The target is translation initiation factor IF-1 from Candidatus Shapirobacteria.

Target sequence: MKEAQVKGTVTEVLPDQLFRVKLEDGRVIVCYLAGKLKMHHIRCLAGDTVSLVLSPDGNKGRITYRG

Starting minibinder: DVVEEIKEKFKKLFEEVKKVDDFEEEFDYYENKFFEIIVEFEREDAKKAFNKILEEVIKEGDKKFVARVAMLGFTLASSDEEIERLEKIYDKYQ

Predicted starting complex, target first:
Amino acid sequence: MKEAQVKGTVTEVLPDQLFRVKLEDGRVIVCYLAGKLKMHHIRCLAGDTVSLVLSPDGNKGRITYRG
Amino acid sequence: DVVEEIKEKFKKLFEEVKKVDDFEEEFDYYENKFFEIIVEFEREDAKKAFNKILEEVIKEGDKKFVARVAMLGFTLASSDEEIERLEKIYDKYQ
């Protein structure tokens, strides 16, 4: 079963490889960049459209795709 | 001790990771399970716990297992220095 993905836009690059992301429903959450993306030296900038998986409580996210 | 609690959760997950037949195919699942543990705790506590168990895994000497754990560790890494360290470990043991 694939993990549910949601889309958002990076609104701010934060220290320590964290990102503030505005979701399509208007919520703004803090996201980690997936390790797979870091391993390949992928970086996100403010304005980028991303896909992410939410934490169980929905308050954090893990960015899995830029684009 | 919060660090030891986190370490035990990582240990349980990594025992599953060790037994996976095709880890590349299963990586997204295990990266997400790792993420779910990390977000329960303060990031610095999770880093301390991860570093402790990574050292234990390295001492165990199963090269494939070390490489898998290092790959997962990229999720938690927050600096270029931490990323570079994991890259060196991964390259050494893959």

All structures and outcomes described here come from computation, and none has been measured in the laboratory.

What happens with F35→Y, at a phenylalanine in the binder's second helix that lies against the target's Y32, S55, K60, G61 and R62? The predicted effect is strongly negative, so the starting design remains the parent, the best design so far. The variant cannot be placed on the target with confidence. Tyrosine adds only a hydroxyl, which suggests that this enclosed site has little tolerance for a polar group.

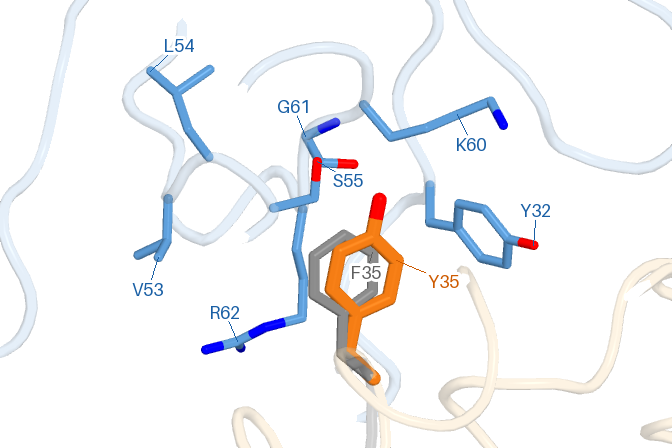
F35→Y is overlaid on the parent's pose near target Y32, S55, K60, G61 and R62, with the old side chain gray, the new one orange and target residues blue. Each close-up shows one of several predicted models, with close polar atoms joined by dashes; the discussion ignores those that don't recur across predictions.

In the binder's fourth helix, F74 rests on target G35 and M39, and its backbone hydrogen-bonds to K38. How does F74→V fare? Its predicted effect is positive, and this variant becomes the parent. Valine keeps those contacts and also packs against K38. Elsewhere, binder T75 gains a hydrogen bond to the target's G35 backbone, binder D80 gains one to Q17, and binder E87 trades its bond to H41 for contact with M39. A smaller side chain probably lets the two helices sit more snugly together.

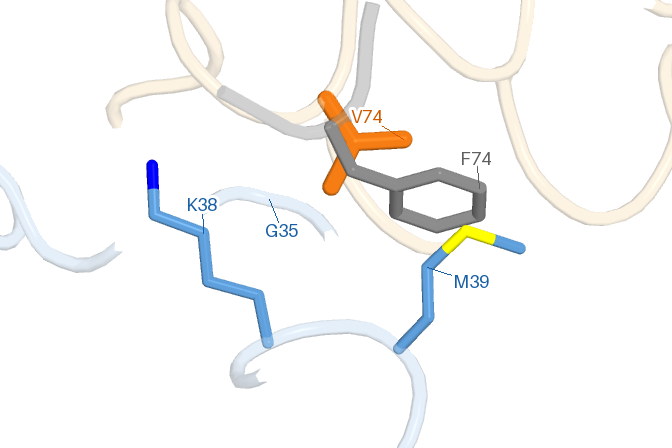
F74→V is shown with target G35, K38 and M39.

What does S78→A do to a binder loop residue that touches target D16? The predicted effect is neutral, and the edit is not kept. Alanine touches D16 too, so the serine hydroxyl appears to contribute little.

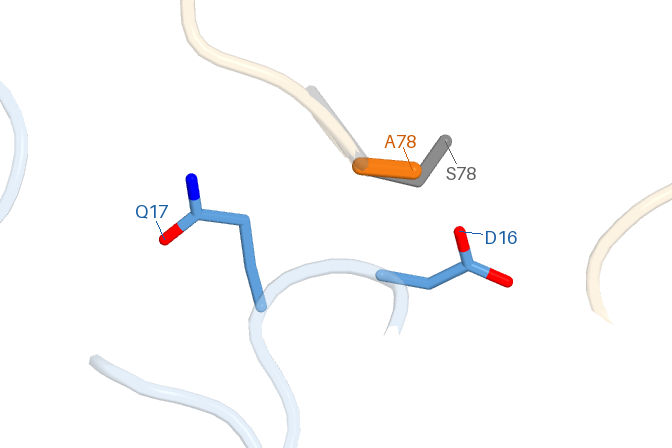
S78→A is shown with target D16 and Q17.

Can F35→H put a different ring into the binder's contact with target Y32, S55 and K60 through R62? The prediction is sharply negative, with no reliable binding arrangement. Histidine is smaller than phenylalanine and tyrosine is larger, but both are more polar. The site thus seems to need a nonpolar ring.

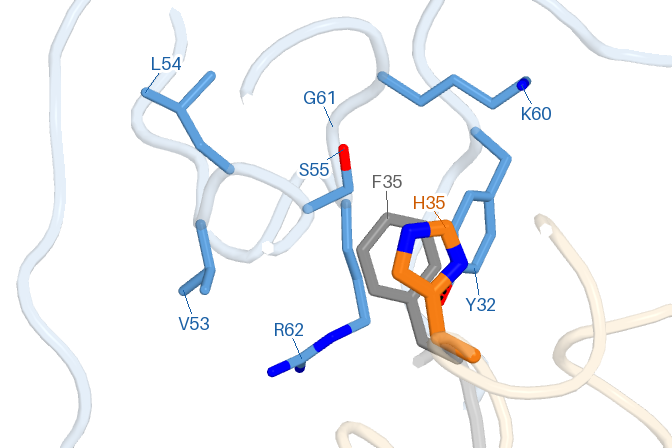
F35→H is shown with target Y32, S55, K60, G61 and R62.

Binder L76, in the fourth helix, only grazes target K38. What follows from L76→Y? A large negative effect is predicted. Tyrosine reaches target Y32, but binder F27 loses its contact with K36, and binder E31 loses its hydrogen bond to the K36 backbone. Binder R43 also moves away from the like-charged target K38. These scattered changes suggest that replacing the leucine shifts how the binder's helices sit.

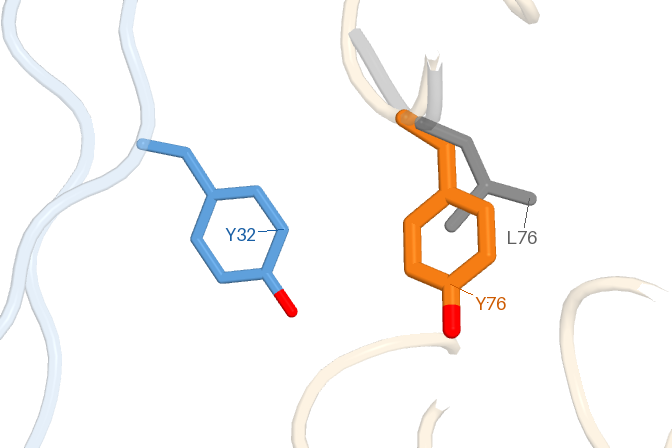
L76→Y is shown with target Y32.

What about Y90→V, where the binder's fifth helix leans on target M39? The predicted effect is negligible, and the parent stays. Valine has no lasting contact with the target, so this touch on M39 looks dispensable, perhaps because binder V74 and E87 also cover it.

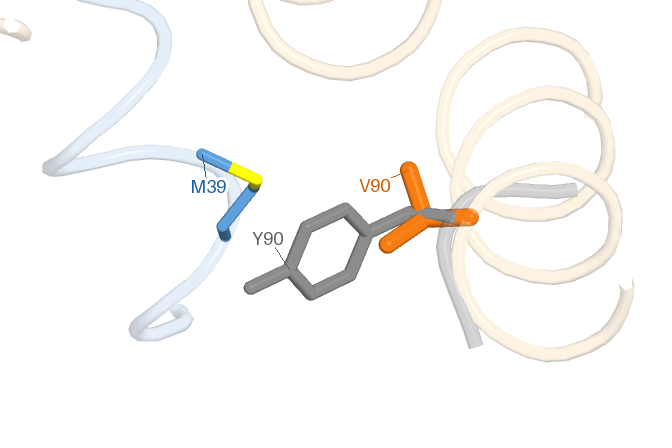
Y90→V is shown with target M39.

Binder E31, in the second helix, packs against target A34 and R62, forms a salt bridge with R62, and hydrogen-bonds to the backbone of G35 and K36. What is the result of E31→R? The predicted effect is heavily negative, and no dependable pose emerges. Arginine removes the salt bridge and likely sets one positive charge against another.

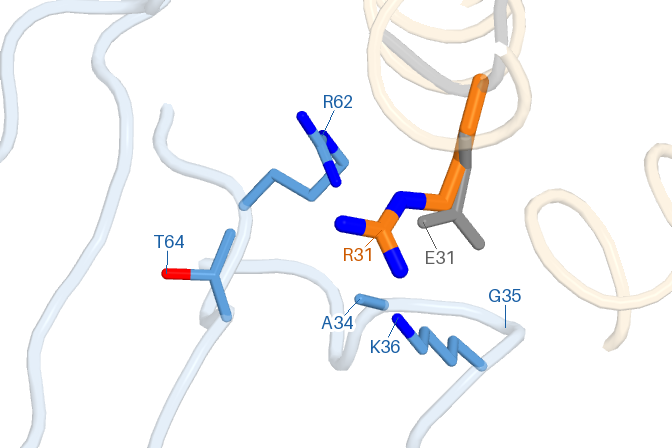
E31→R is overlaid on the parent's pose near target A34, G35, K36 and R62.

How does the binder's loop respond to S78→I at its contact with target D16? The predicted effect is negative. Isoleucine still touches D16, but binder T75 loses its hydrogen bond to the target's G35 backbone. Since alanine is tolerated, the likely trouble is a bulky, branched side chain displacing the neighbouring residues.

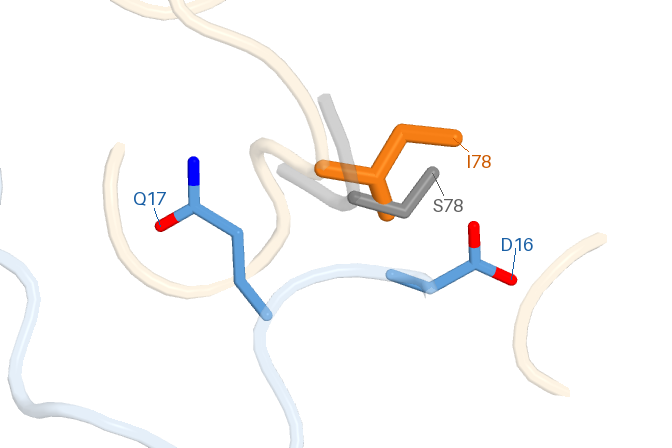
S78→I is shown with target D16 and Q17.

Binder D28, in the second helix, makes only faint contact with target E3, K36 and R62. Does D28→R matter? It does, with a strongly negative predicted effect. Arginine merely brushes target Q5, R62 and T64, and binder E31 loses contact with A34. Charge acts over a distance, so even a loosely placed arginine may be repelled by the target's K36 and R62.

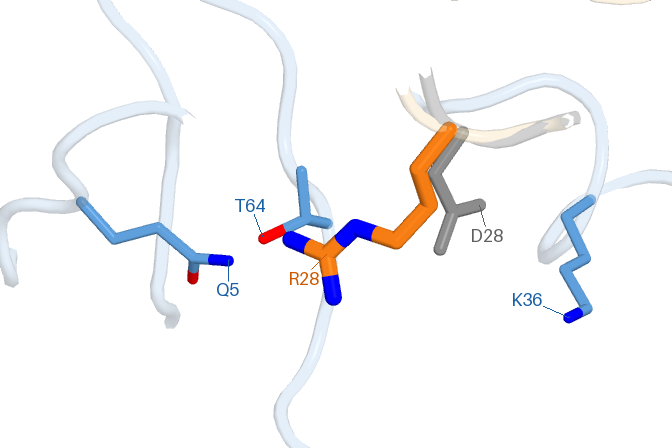
D28→R is shown with target Q5, K36 and T64.

One helical turn along, binder N32 lies against target E3 and R62 and hydrogen-bonds to R62. What does N32→D bring? The prediction comes out negative. Aspartate forms a salt bridge with R62 but also sits near the acidic E3, and binder E31 loses contact with A34. Between opposite charges, a neutral amide seems the better fit.

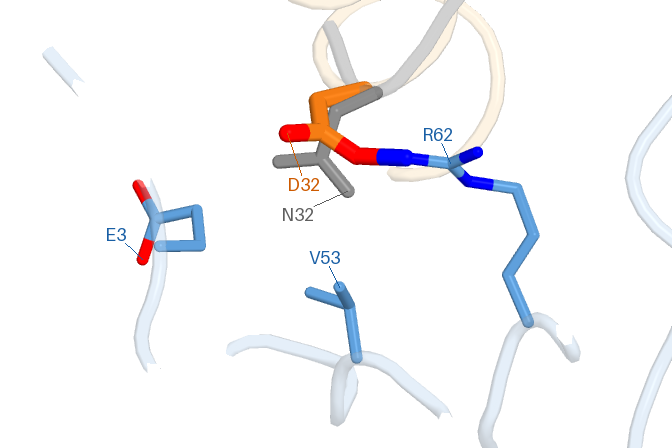
N32→D is shown with target E3, V53 and R62.

What if L76→Q puts a polar side chain at the binder position that barely reaches target K38? The predicted effect is severely negative, leaving the placement of the binder uncertain. Leucine's slight target contact does not explain this. With tyrosine also unfavorable, leucine may be needed to pack the binder's own helices.

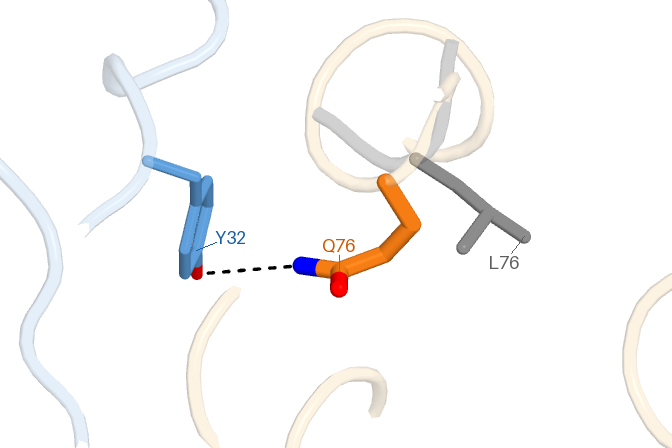
L76→Q is shown with target Y32.

In the fifth helix, binder D80 hydrogen-bonds to target Q17 and forms a salt bridge with the target's R43. How does D80→E compare? The predicted effect is essentially neutral, and aspartate stays. Glutamate gives up both interactions and only skims target Q17 and H41. These bonds may be worth little because water competes for them.

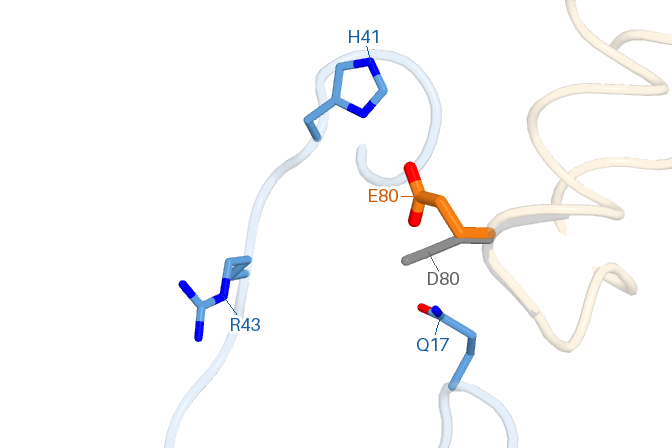
D80→E is shown with target Q17, H41 and R43.

What comes of E31→D, shortening the binder acid that pairs with target R62, touches A34 and bonds to the G35 and K36 backbone? The predicted effect is positive, making this the new parent. Aspartate gives up A34 and the backbone bonds but keeps its packing and salt bridge with R62. Binder D28 now forms a salt bridge with R62 as well, and binder T75 gains contact with target Y32. The shorter acid plausibly lets two carboxylates share the arginine.

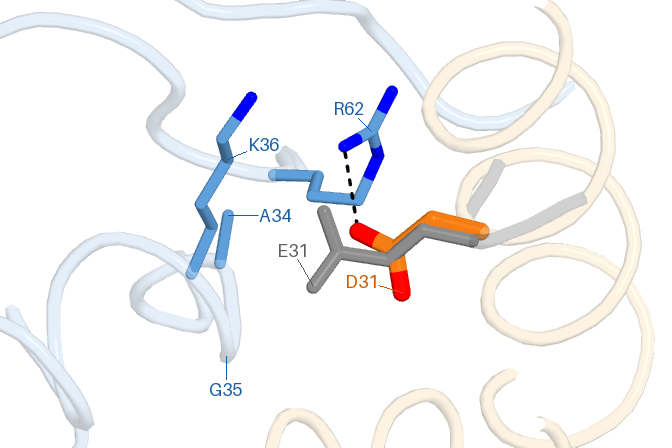
E31→D is shown with target A34, G35, K36 and R62.

Binder T75, in the fourth helix, touches target Y32, hydrogen-bonds to the G35 backbone, and bonds through its own backbone to K38. Where does T75→E lead? To a strongly negative predicted effect. Glutamate keeps these contacts and adds a hydrogen bond to target Y32, contact with A34 and a salt bridge with R62. However, binder D28 loses its salt bridge and binder D31 its packing with R62, while binder F35 leaves K60 for L54 and binder V39 gains S55. The added acid apparently competes for R62 and disturbs the second helix, so new bonds need not mean a better design.

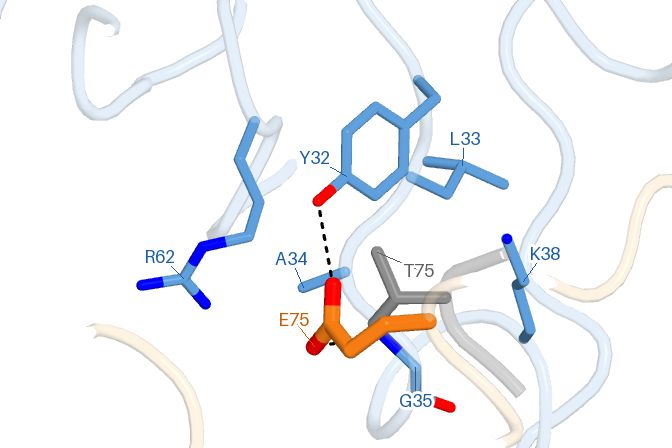
T75→E is shown with target Y32, A34, G35, K38 and R62.

The binder's own R43, in its third helix, hydrogen-bonds to the backbone of target D16 and lies across L18 and Y32, close to the like-charged K38. What does R43→N change? The effect is predicted to be negative. Asparagine makes only a hydrogen bond to Y32, and is probably too short to cover L18 or reach D16.

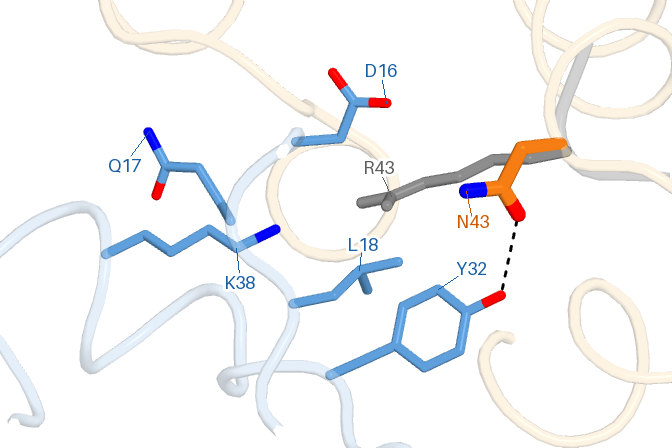
Binder R43→N is shown with target D16, L18, Y32 and K38.

And how does R43→E fare, reversing the binder's charge beside target D16, L18, Y32 and K38? Here too the prediction is negative. Glutamate scarcely meets L18, and binder T75 loses contact with target Y32. Both replacements suggest that arginine's reach and hydrogen bonding outweigh any repulsion from K38.

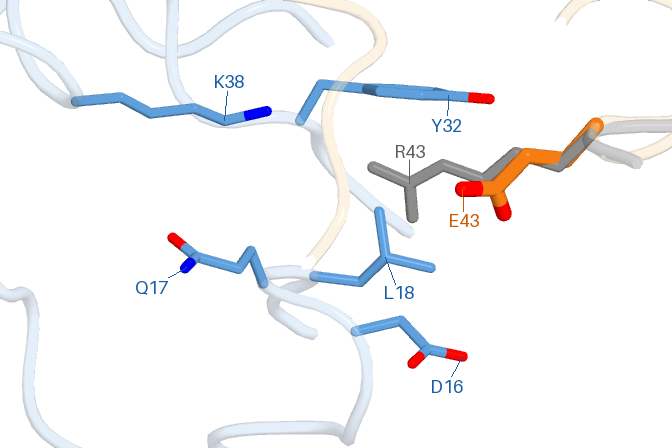
Binder R43→E is shown with target D16, L18, Y32 and K38.

Binder F27, in the second helix, rests against target K36. What is the effect of F27→Y? It is predicted to be positive, and the variant takes over as parent. The ring stays on K36 while the hydroxyl hydrogen-bonds to the backbone of G35 and K36, the same residues that binder E31 once engaged. Binder D28 gains a backbone hydrogen bond with R62, binder M71 gains contact with M39 and binder I83 with Q17, while binder T75 loses Y32. Unlike at position 35, the added hydroxyl finds partners, which likely accounts for the gain.

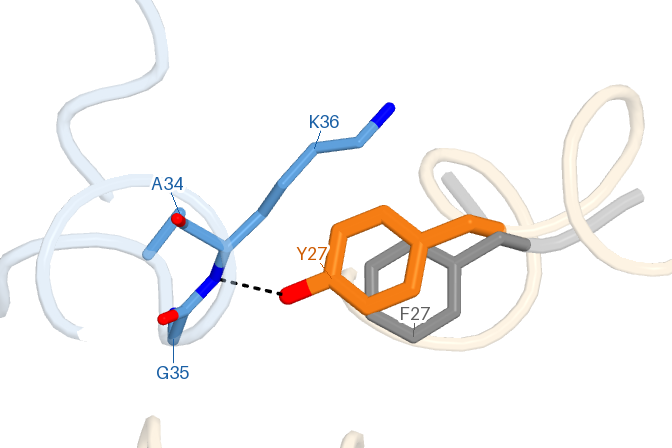
F27→Y is shown with target A34, G35 and K36.

On this parent, what does S78→A do at the binder's loop contact with target D16? The predicted effect is again neutral, so serine stays. Alanine preserves the contact, consistent with small size mattering more than the hydroxyl.

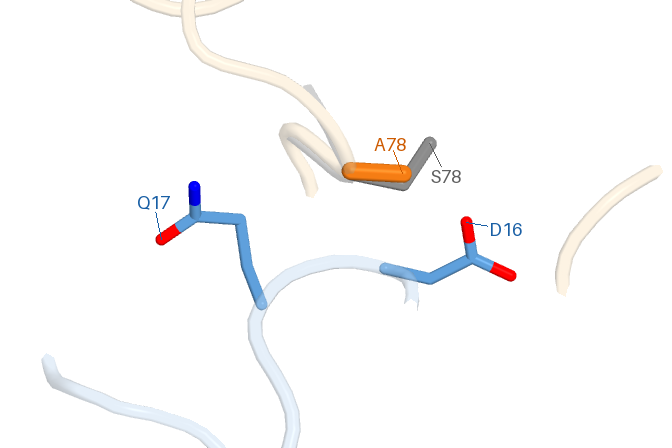
S78→A is shown with target D16 and Q17.

The best design overall carries F74→V, E31→D and F27→Y. It is predicted to be far better than the start, and its interface is modelled with confidence.

Final sequence: DVVEEIKEKFKKLFEEVKKVDDFEEEYDYYDNKFFEIIVEFEREDAKKAFNKILEEVIKEGDKKFVARVAMLGVTLASSDEEIERLEKIYDKYQ

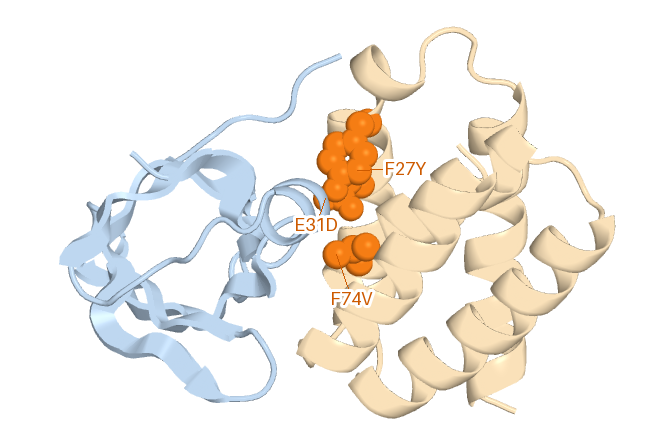
The final complex shows the target in pale blue, the binder in pale orange and the side chains that differ from the start as orange spheres.

The predictions favor a binder whose second helix grips the target around Y32 and R62. That means phenylalanine at binder position 35, aspartates at 28 and 31 sharing R62, a neutral amide at 32 beside target E3, and tyrosine at 27 bonding to the G35 and K36 backbone. Against the target's G35, K38 and M39, they favor compact side chains, with valine at 74 and threonine at 75. They also favor a long arginine at 43 spanning target D16, L18 and Y32, leucine at 76, and a small residue at 78. Binder positions 80 and 90 look more forgiving. The predictions argue against polar rings at 35, positive charge at 28 or 31, additional acids at 32 or 75, shorter polar side chains at 43, tyrosine or glutamine at 76, and bulk at 78.